# Editing a minibinder against a Bacteroides DUF4252 protein

The target is a DUF4252 domain-containing protein from Bacteroides.

Target sequence: MKIKHVLFAILMCCTSITFAQNKLIDKYADMDGVTSVFISKTMLQMMPNMKTEGLDIGGIAGKLESIVILTSEKASISNMMKGEIRNYASNKRYEELMRVREEGSHVTFYIKKKPNNKIGELVMFVDEKPEFVFILITGDMTLQDIQNITKGKK

Starting binder: SALRRLLRRLARFLVKLTREIKDGDIRYIPLLFNIITLIILYAIAKIDGDDDDDLRKKIRKTLKKIKKYAKENGLDDEEIYEEIDSMIEILS

Predicted complex (target, then binder):
Amino acid sequence: MKIKHVLFAILMCCTSITFAQNKLIDKYADMDGVTSVFISKTMLQMMPNMKTEGLDIGGIAGKLESIVILTSEKASISNMMKGEIRNYASNKRYEELMRVREEGSHVTFYIKKKPNNKIGELVMFVDEKPEFVFILITGDMTLQDIQNITKGKK
Amino acid sequence: SALRRLLRRLARFLVKLTREIKDGDIRYIPLLFNIITLIILYAIAKIDGDDDDDLRKKIRKTLKKIKKYAKENGLDDEEIYEEIDSMIEILS
Repeated sequence: MKIKHVLFAILMCCTSITFAQNKLIDKYADMDGVTSVFISKTMLQMMPNMKTEGLDIGGIAGKLESIVILTSEKASISNMMKGEIRNYASNKRYEELMRVREEGSHVTFYIKKKPNNKIGELVMFVDEKPEFVFILITGDMTLQDIQNITKGKK
Repeated sequence: SALRRLLRRLARFLVKLTREIKDGDIRYIPLLFNIITLIILYAIAKIDGDDDDDLRKKIRKTLKKIKKYAKENGLDDEEIYEEIDSMIEILS
């Protein structure tokens, strides 16, 4: 048996899943008419006192790895992003956590769980034509962590 | 409806905050988090079937806390305050 061929195949599978995620973000991050921001773990750790009286990010801050933000104000780009994000989420084992419709406006949340059953990714997008906002939060979270953000402190 | 007009304002506000951060003003990162949390609060309350008046009150109260946060942390951009005030007024 050729152990190195099995190890190589395992590595290719893992990198393929990761690269597919990055390709979608990279495509739009470089597109004219799209504003992109990446917020690293280091940057998040340099942000002390991320608390408000109705908000406690401090309880989740240590569990975050990165944030990606993509925005568009151009209807053609926004429609294309919406369609590809929904297709990607459906094909890549994202679970729809919440969806709210308000007279043609949509707010949608997806999660993707890690092998340890923790939440590795939280996706939020806001579709308010012509604006579209996509936010990807990467980390090691629970559903309770997400709920607790809105409840404030302790 | 007032809630639909609010979502329009929140989307535009997120676009503005994202541009400020891209332009290098990292002080807006915590404010962006506050807006994300507001949207999560809105979504949870809507799914729970909260009465529209109660939901509007919760959102308005949270926006006032976000404005207080901005003032306490030196985010004294007049456009930011005006946008938050505009969203509060929509919910009045």

All structures and binding effects here are computed predictions, so experiments might tell a different story.

## Variant 1

If built, would L7V + I29E + P30H + Y69R bind better than the starting sequence?

Prediction: Probably not; it falls far short. The binder shifts, and its smaller Val7 keeps target Val107 but loses Glu102. Binder Ile29 lay against target Ile39, Met43 and Met47, whereas Glu29 only grazes Met43. Charge plausibly suits that greasy patch poorly.

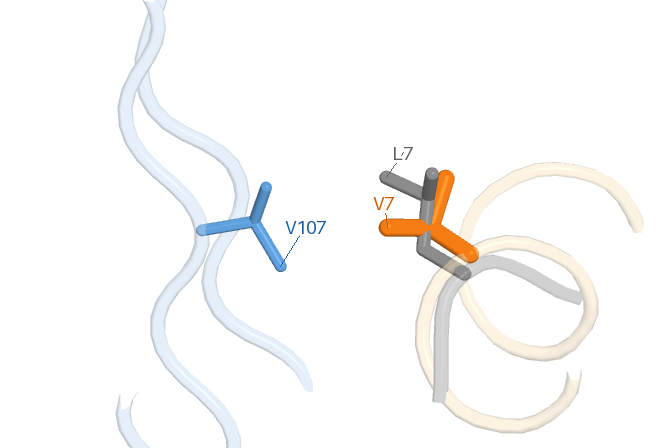
L7V near target Val107, with the old binder overlaid on the new pose (old side chain gray, new orange, target residues blue). The close-ups each come from a single predicted structure, whose polar contacts are dashed; the description keeps to bonds found in a majority of the models.

## Variant 2

Should we expect L3P + T18G to change binding?

Prediction: Yes, much for the worse. Binder Pro3 loses target Glu102, and Gly18 gives up nearly all of threonine's contact with target Val37, Ile69 and Thr71. Both replacements also tend to destabilize helices.

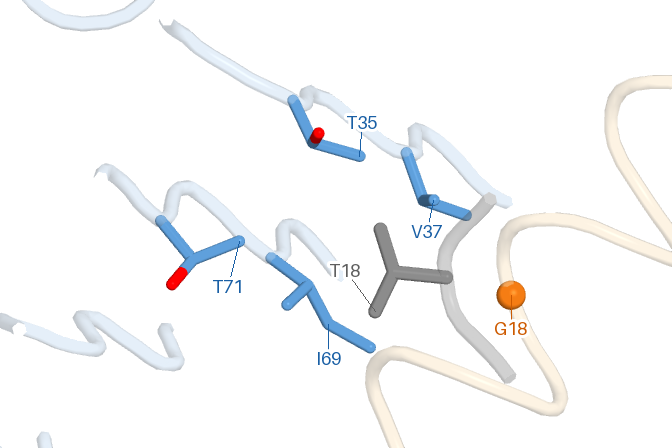
T18G with target Thr35, Val37, Ile69 and Thr71.

## Variant 3

What is R12M + I36L + T37E + L41F likely to do to binding?

Prediction: Likely diminish it. The binder repositions, and its Leu36 trades target Met124 and Ile135 for Ile67. Binder residue 37 leaves target Leu55, Ile149 and Thr150 for Ile57, a hydrophobic neighbor that cannot offset glutamate's charge.

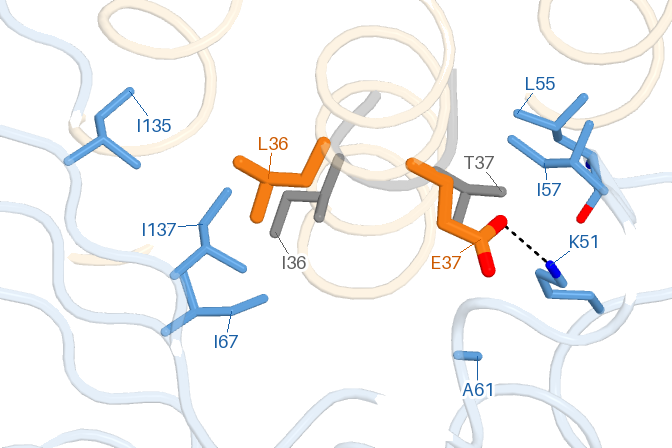
T37E and I36L near target Ile57, Ile67 and Ile135, with the old binder overlaid on the new pose.

## Variant 4

Does L7F + K65D improve, impair or maintain binding?

Prediction: Likely improves it greatly. As the binder resettles, its Phe7 keeps target Val107 and adds Met98, Met124 and Val126, suggesting that a ring fills this hydrophobic strand surface better than leucine. Binder Lys65 merely rested against target Glu53 and Gly54, while Asp65 hydrogen-bonds to their backbone. Either edit could drive the gain, and both enter the parent sequence.

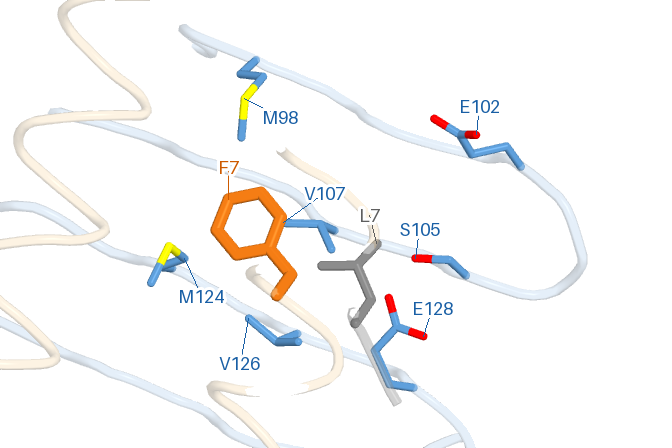
L7F with target Met98, Val107, Met124 and Val126.

## Variant 5

Would R8Q + P30D outperform the new parent sequence?

Prediction: Probably not; it falls short. Binder Gln8 replaces arginine's salt bridge to target Glu128 with a hydrogen bond. Binder Asp30 stays beside target Pro48 but loses Met47, whose nonpolar side chain may prefer proline.

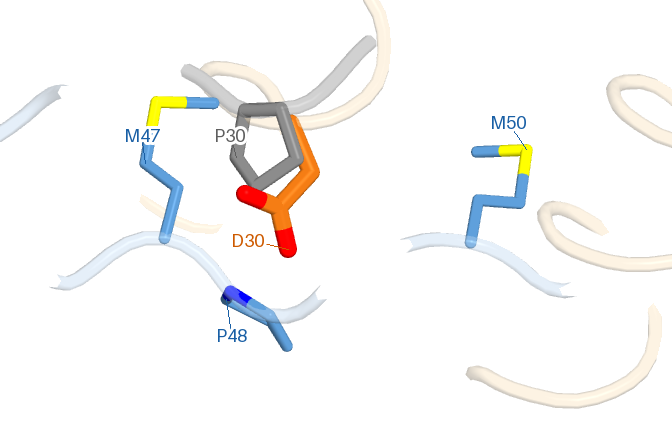
P30D with target Met47, Pro48 and Met50.

## Variant 6

Should F7Y + I66L leave binding intact, or change it?

Prediction: Change it, for the worse. Binder residue 66 touches target Met50 either way. In the shifted complex, binder Tyr7 loses target Met98 and Met124 and meets Ser105 and Glu128, perhaps because its hydroxyl favors polar surroundings.

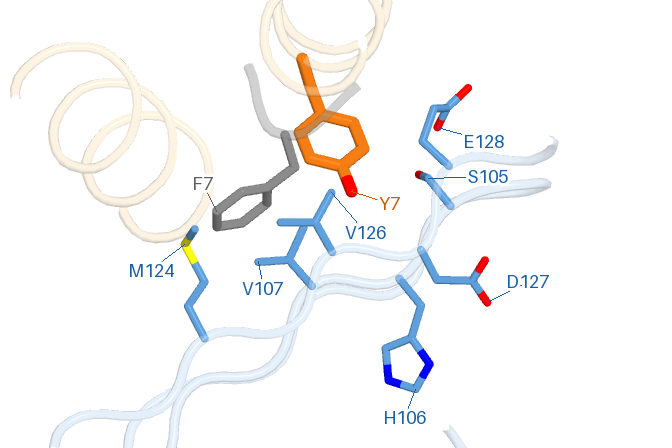
F7Y with target Ser105, Val107, Met124, Val126 and Glu128.

## Variant 7

What is the likely effect of R8K + Y69F?

Prediction: Much weaker binding. Binder Lys8 still touches target Glu128, but the salt bridge disappears, as does the one from binder Arg4. Arginine's reach may matter as well as its charge. Binder Phe69 retains target Met50, so its contacts reveal no cost for dropping the hydroxyl.

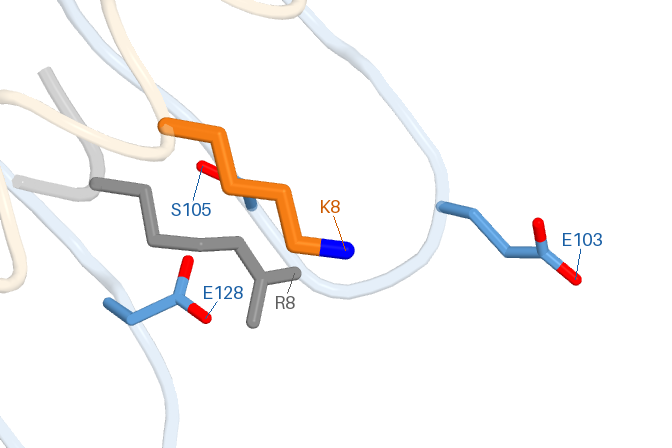
R8K with target Glu103, Ser105 and Glu128.

## Variant 8

Will R8I + L10A + L38E + K58R improve, impair or maintain binding?

Prediction: Likely impair it severely. The binder moves, and its uncharged Ile8 abandons target Glu128 for Glu102 and Ser105. Binder Ala10 and Glu38 lose the faint contacts their leucines made, while Arg58 swaps target Leu55 for Thr150.

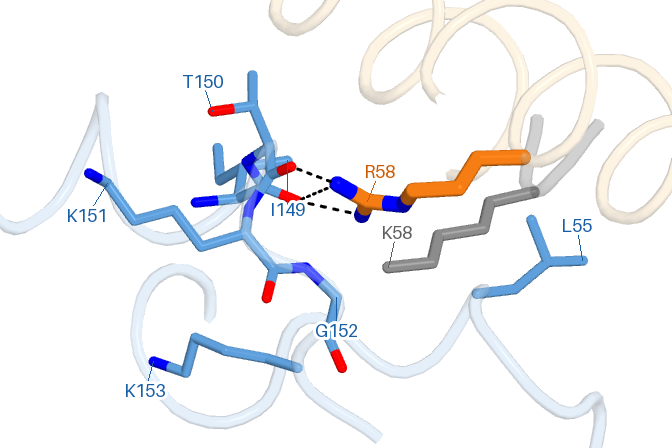
K58R with target Leu55, Ile149 and Thr150.

## Variant 9

If made, would R4K + A43N beat the parent sequence?

Prediction: Probably not; it trails by a wide margin. Binder Arg4 formed salt bridges with target Glu103 and Glu128, and Lys4 forms neither. Binder Asn43 adds target Val100 and Val107 to alanine's Phe109 contact, but these nonpolar side chains cannot satisfy its amide.

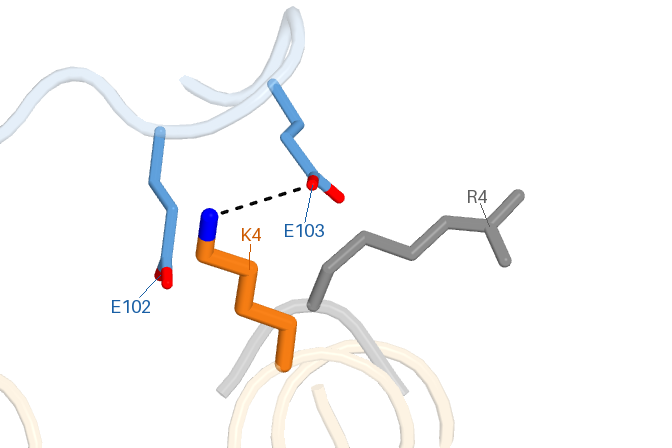
R4K near target Glu102 and Glu103, with the old binder overlaid on the new pose.

## Variant 10

Should we expect I36V + T37I + K46I + E83Y to alter binding?

Prediction: Yes, for the better. Binder Val36 preserves the contacts with target Ile69 and Ile135. Binder Ile37 loses target Ile60 but keeps Ile57, plausibly a better match for isoleucine than for polar threonine. Binder positions 46 and 83 make no lasting target contact before or after. The contacts single out no cause, and all four edits join the parent sequence.

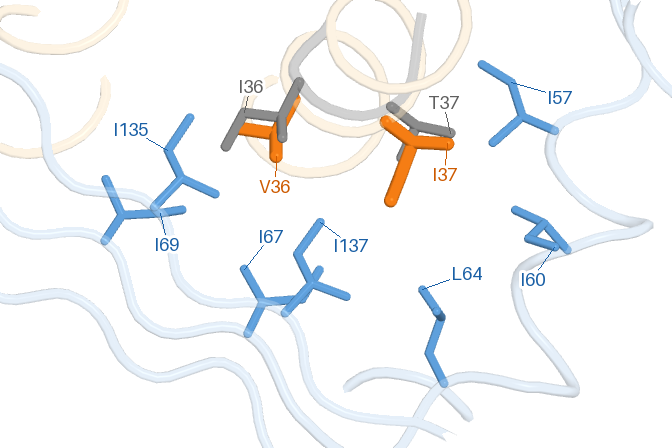
T37I and I36V with target Ile57, Ile60, Ile69 and Ile135.

## Variant 11

What would G24L + I37F + L38Y + Y69S likely do to binding?

Prediction: Diminish it sharply. Binder Phe37 leaves target Ile57 for Ile60 and Ile149, and neighboring binder Val36 loses target Ile69, so the ring may be too bulky here. Binder Tyr38 meets target Leu55, but Ser69 gives up the contact with target Met50.

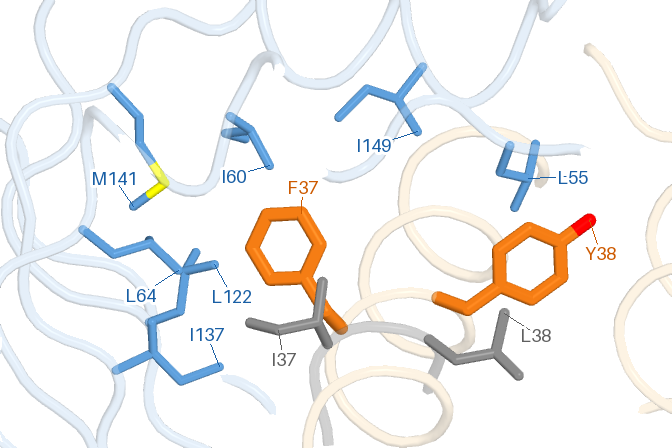
I37F and L38Y with target Leu55, Ile60 and Ile149.

## Variant 12

Does F7H + I21M improve, impair or maintain binding?

Prediction: Likely impairs it. Binder His7 hydrogen-bonds to target Ser105 and Glu128 but loses Met124 and Val126, apparently a poor exchange for hydrophobic burial. Binder Met21 keeps isoleucine's contact with target Val37.

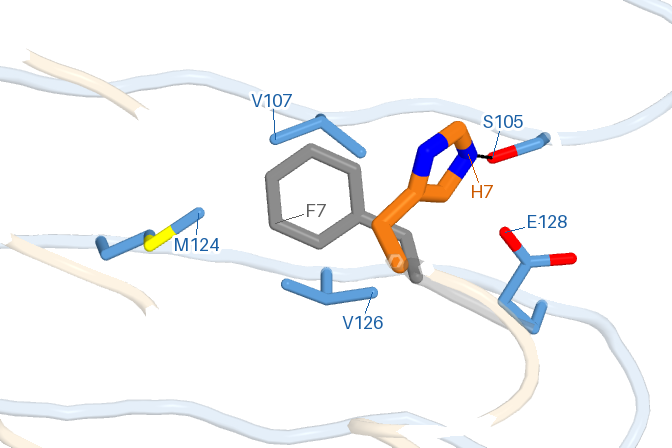
F7H with target Ser105, Val107, Met124, Val126 and Glu128.

## Variant 13

Would V15Y + G24F + L32M + D50W bind better than the parent sequence?

Prediction: Probably not; it falls short. Binder Tyr15 adds target Ser72 and a hydrogen bond to Glu73, and binder Met32 adds target Ile39. However, binder Trp50 forfeits aspartate's salt bridge with target Lys151, which may outweigh those gains.

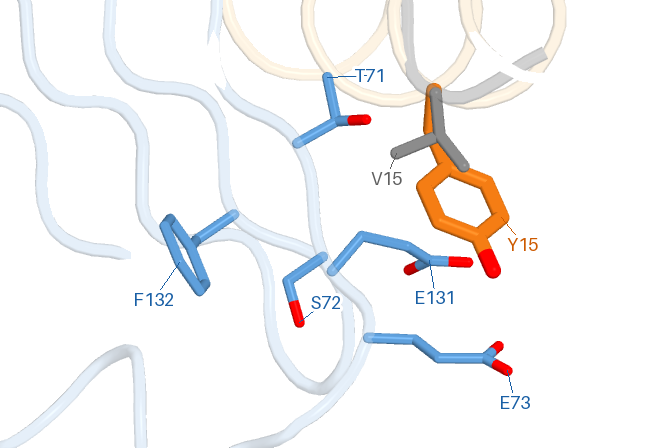
V15Y with target Thr71, Ser72, Glu73 and Glu131.

## Variant 14

Should R4F + A11L + L32M + A45P leave binding intact, or change it?

Prediction: Change it, for the worse. Binder Phe4 remains beside target Glu102 and Ser105 but cannot keep arginine's salt bridges to Glu102 and Glu103. Binder Leu11 trades target Glu128 for Val126 and Val133. Binder Pro45 sits off the interface, where it may strain the second helix.

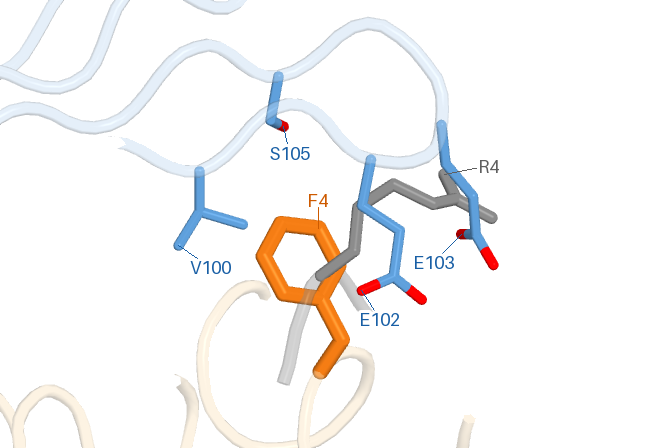
R4F with target Glu102, Glu103 and Ser105.

## Variant 15

What is F7L + T62F likely to do to binding?

Prediction: Likely weaken it greatly. Back at leucine, binder position 7 gains target Phe109 but loses Met124 and Val126. Binder Phe62 touches target Met50, Thr52, Leu55 and Ile57, yet threonine's hydrogen bond to the Leu55 backbone is gone. Either loss could matter.

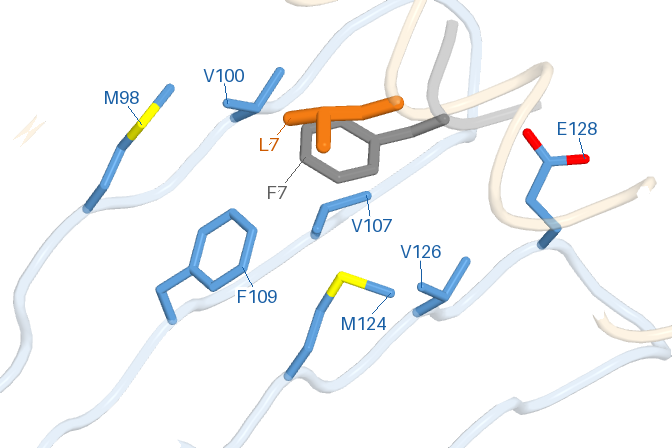
F7L with target Val107, Phe109, Met124 and Val126.

## What this target wants

The best design is variant 10, which carries L7F + I36V + T37I + K46I + K65D + E83Y and is predicted to bind far better than the start.

Final binder: SALRRLFRRLARFLVKLTREIKDGDIRYIPLLFNIVILIILYAIAIIDGDDDDDLRKKIRKTLKDIKKYAKENGLDDEEIYEYIDSMIEILS

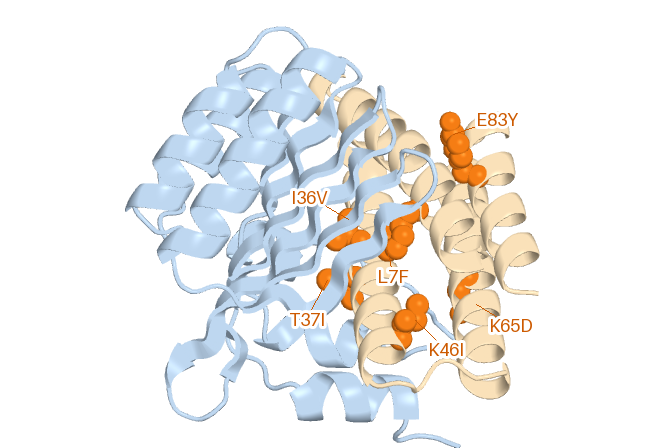
The final complex, with the target pale blue, the binder pale orange and the changed side chains as orange spheres.

On the binder's first helix, the predictions favor Phe7 against target Val107, Met124 and Val126, and Thr18 against target Val37, Ile69 and Thr71. They also favor arginine at binder positions 4 and 8, facing target Glu102, Glu103 and Glu128.

The second helix supplies a hydrophobic face. Binder Ile29 meets target Ile39 and Met43, while binder Val36 and Ile37, both modest in size, meet target Ile69, Ile135 and Ile57. Binder Phe33 and Ile40 also make broad nonpolar contacts, though neither was edited.

Further along, the predictions favor binder Asp50 beside target Lys151, binder Thr62 and Asp65 hydrogen-bonding to the target backbone from Glu53 to Leu55, and binder Tyr69 against target Met50.

They disfavor smaller or more polar residues at binder position 7, replacing either arginine even with lysine, charge on the hydrophobic face, a ring at position 37, and new prolines or glycines within helices. Every variant combines edits, so these preferences for individual positions remain inferences.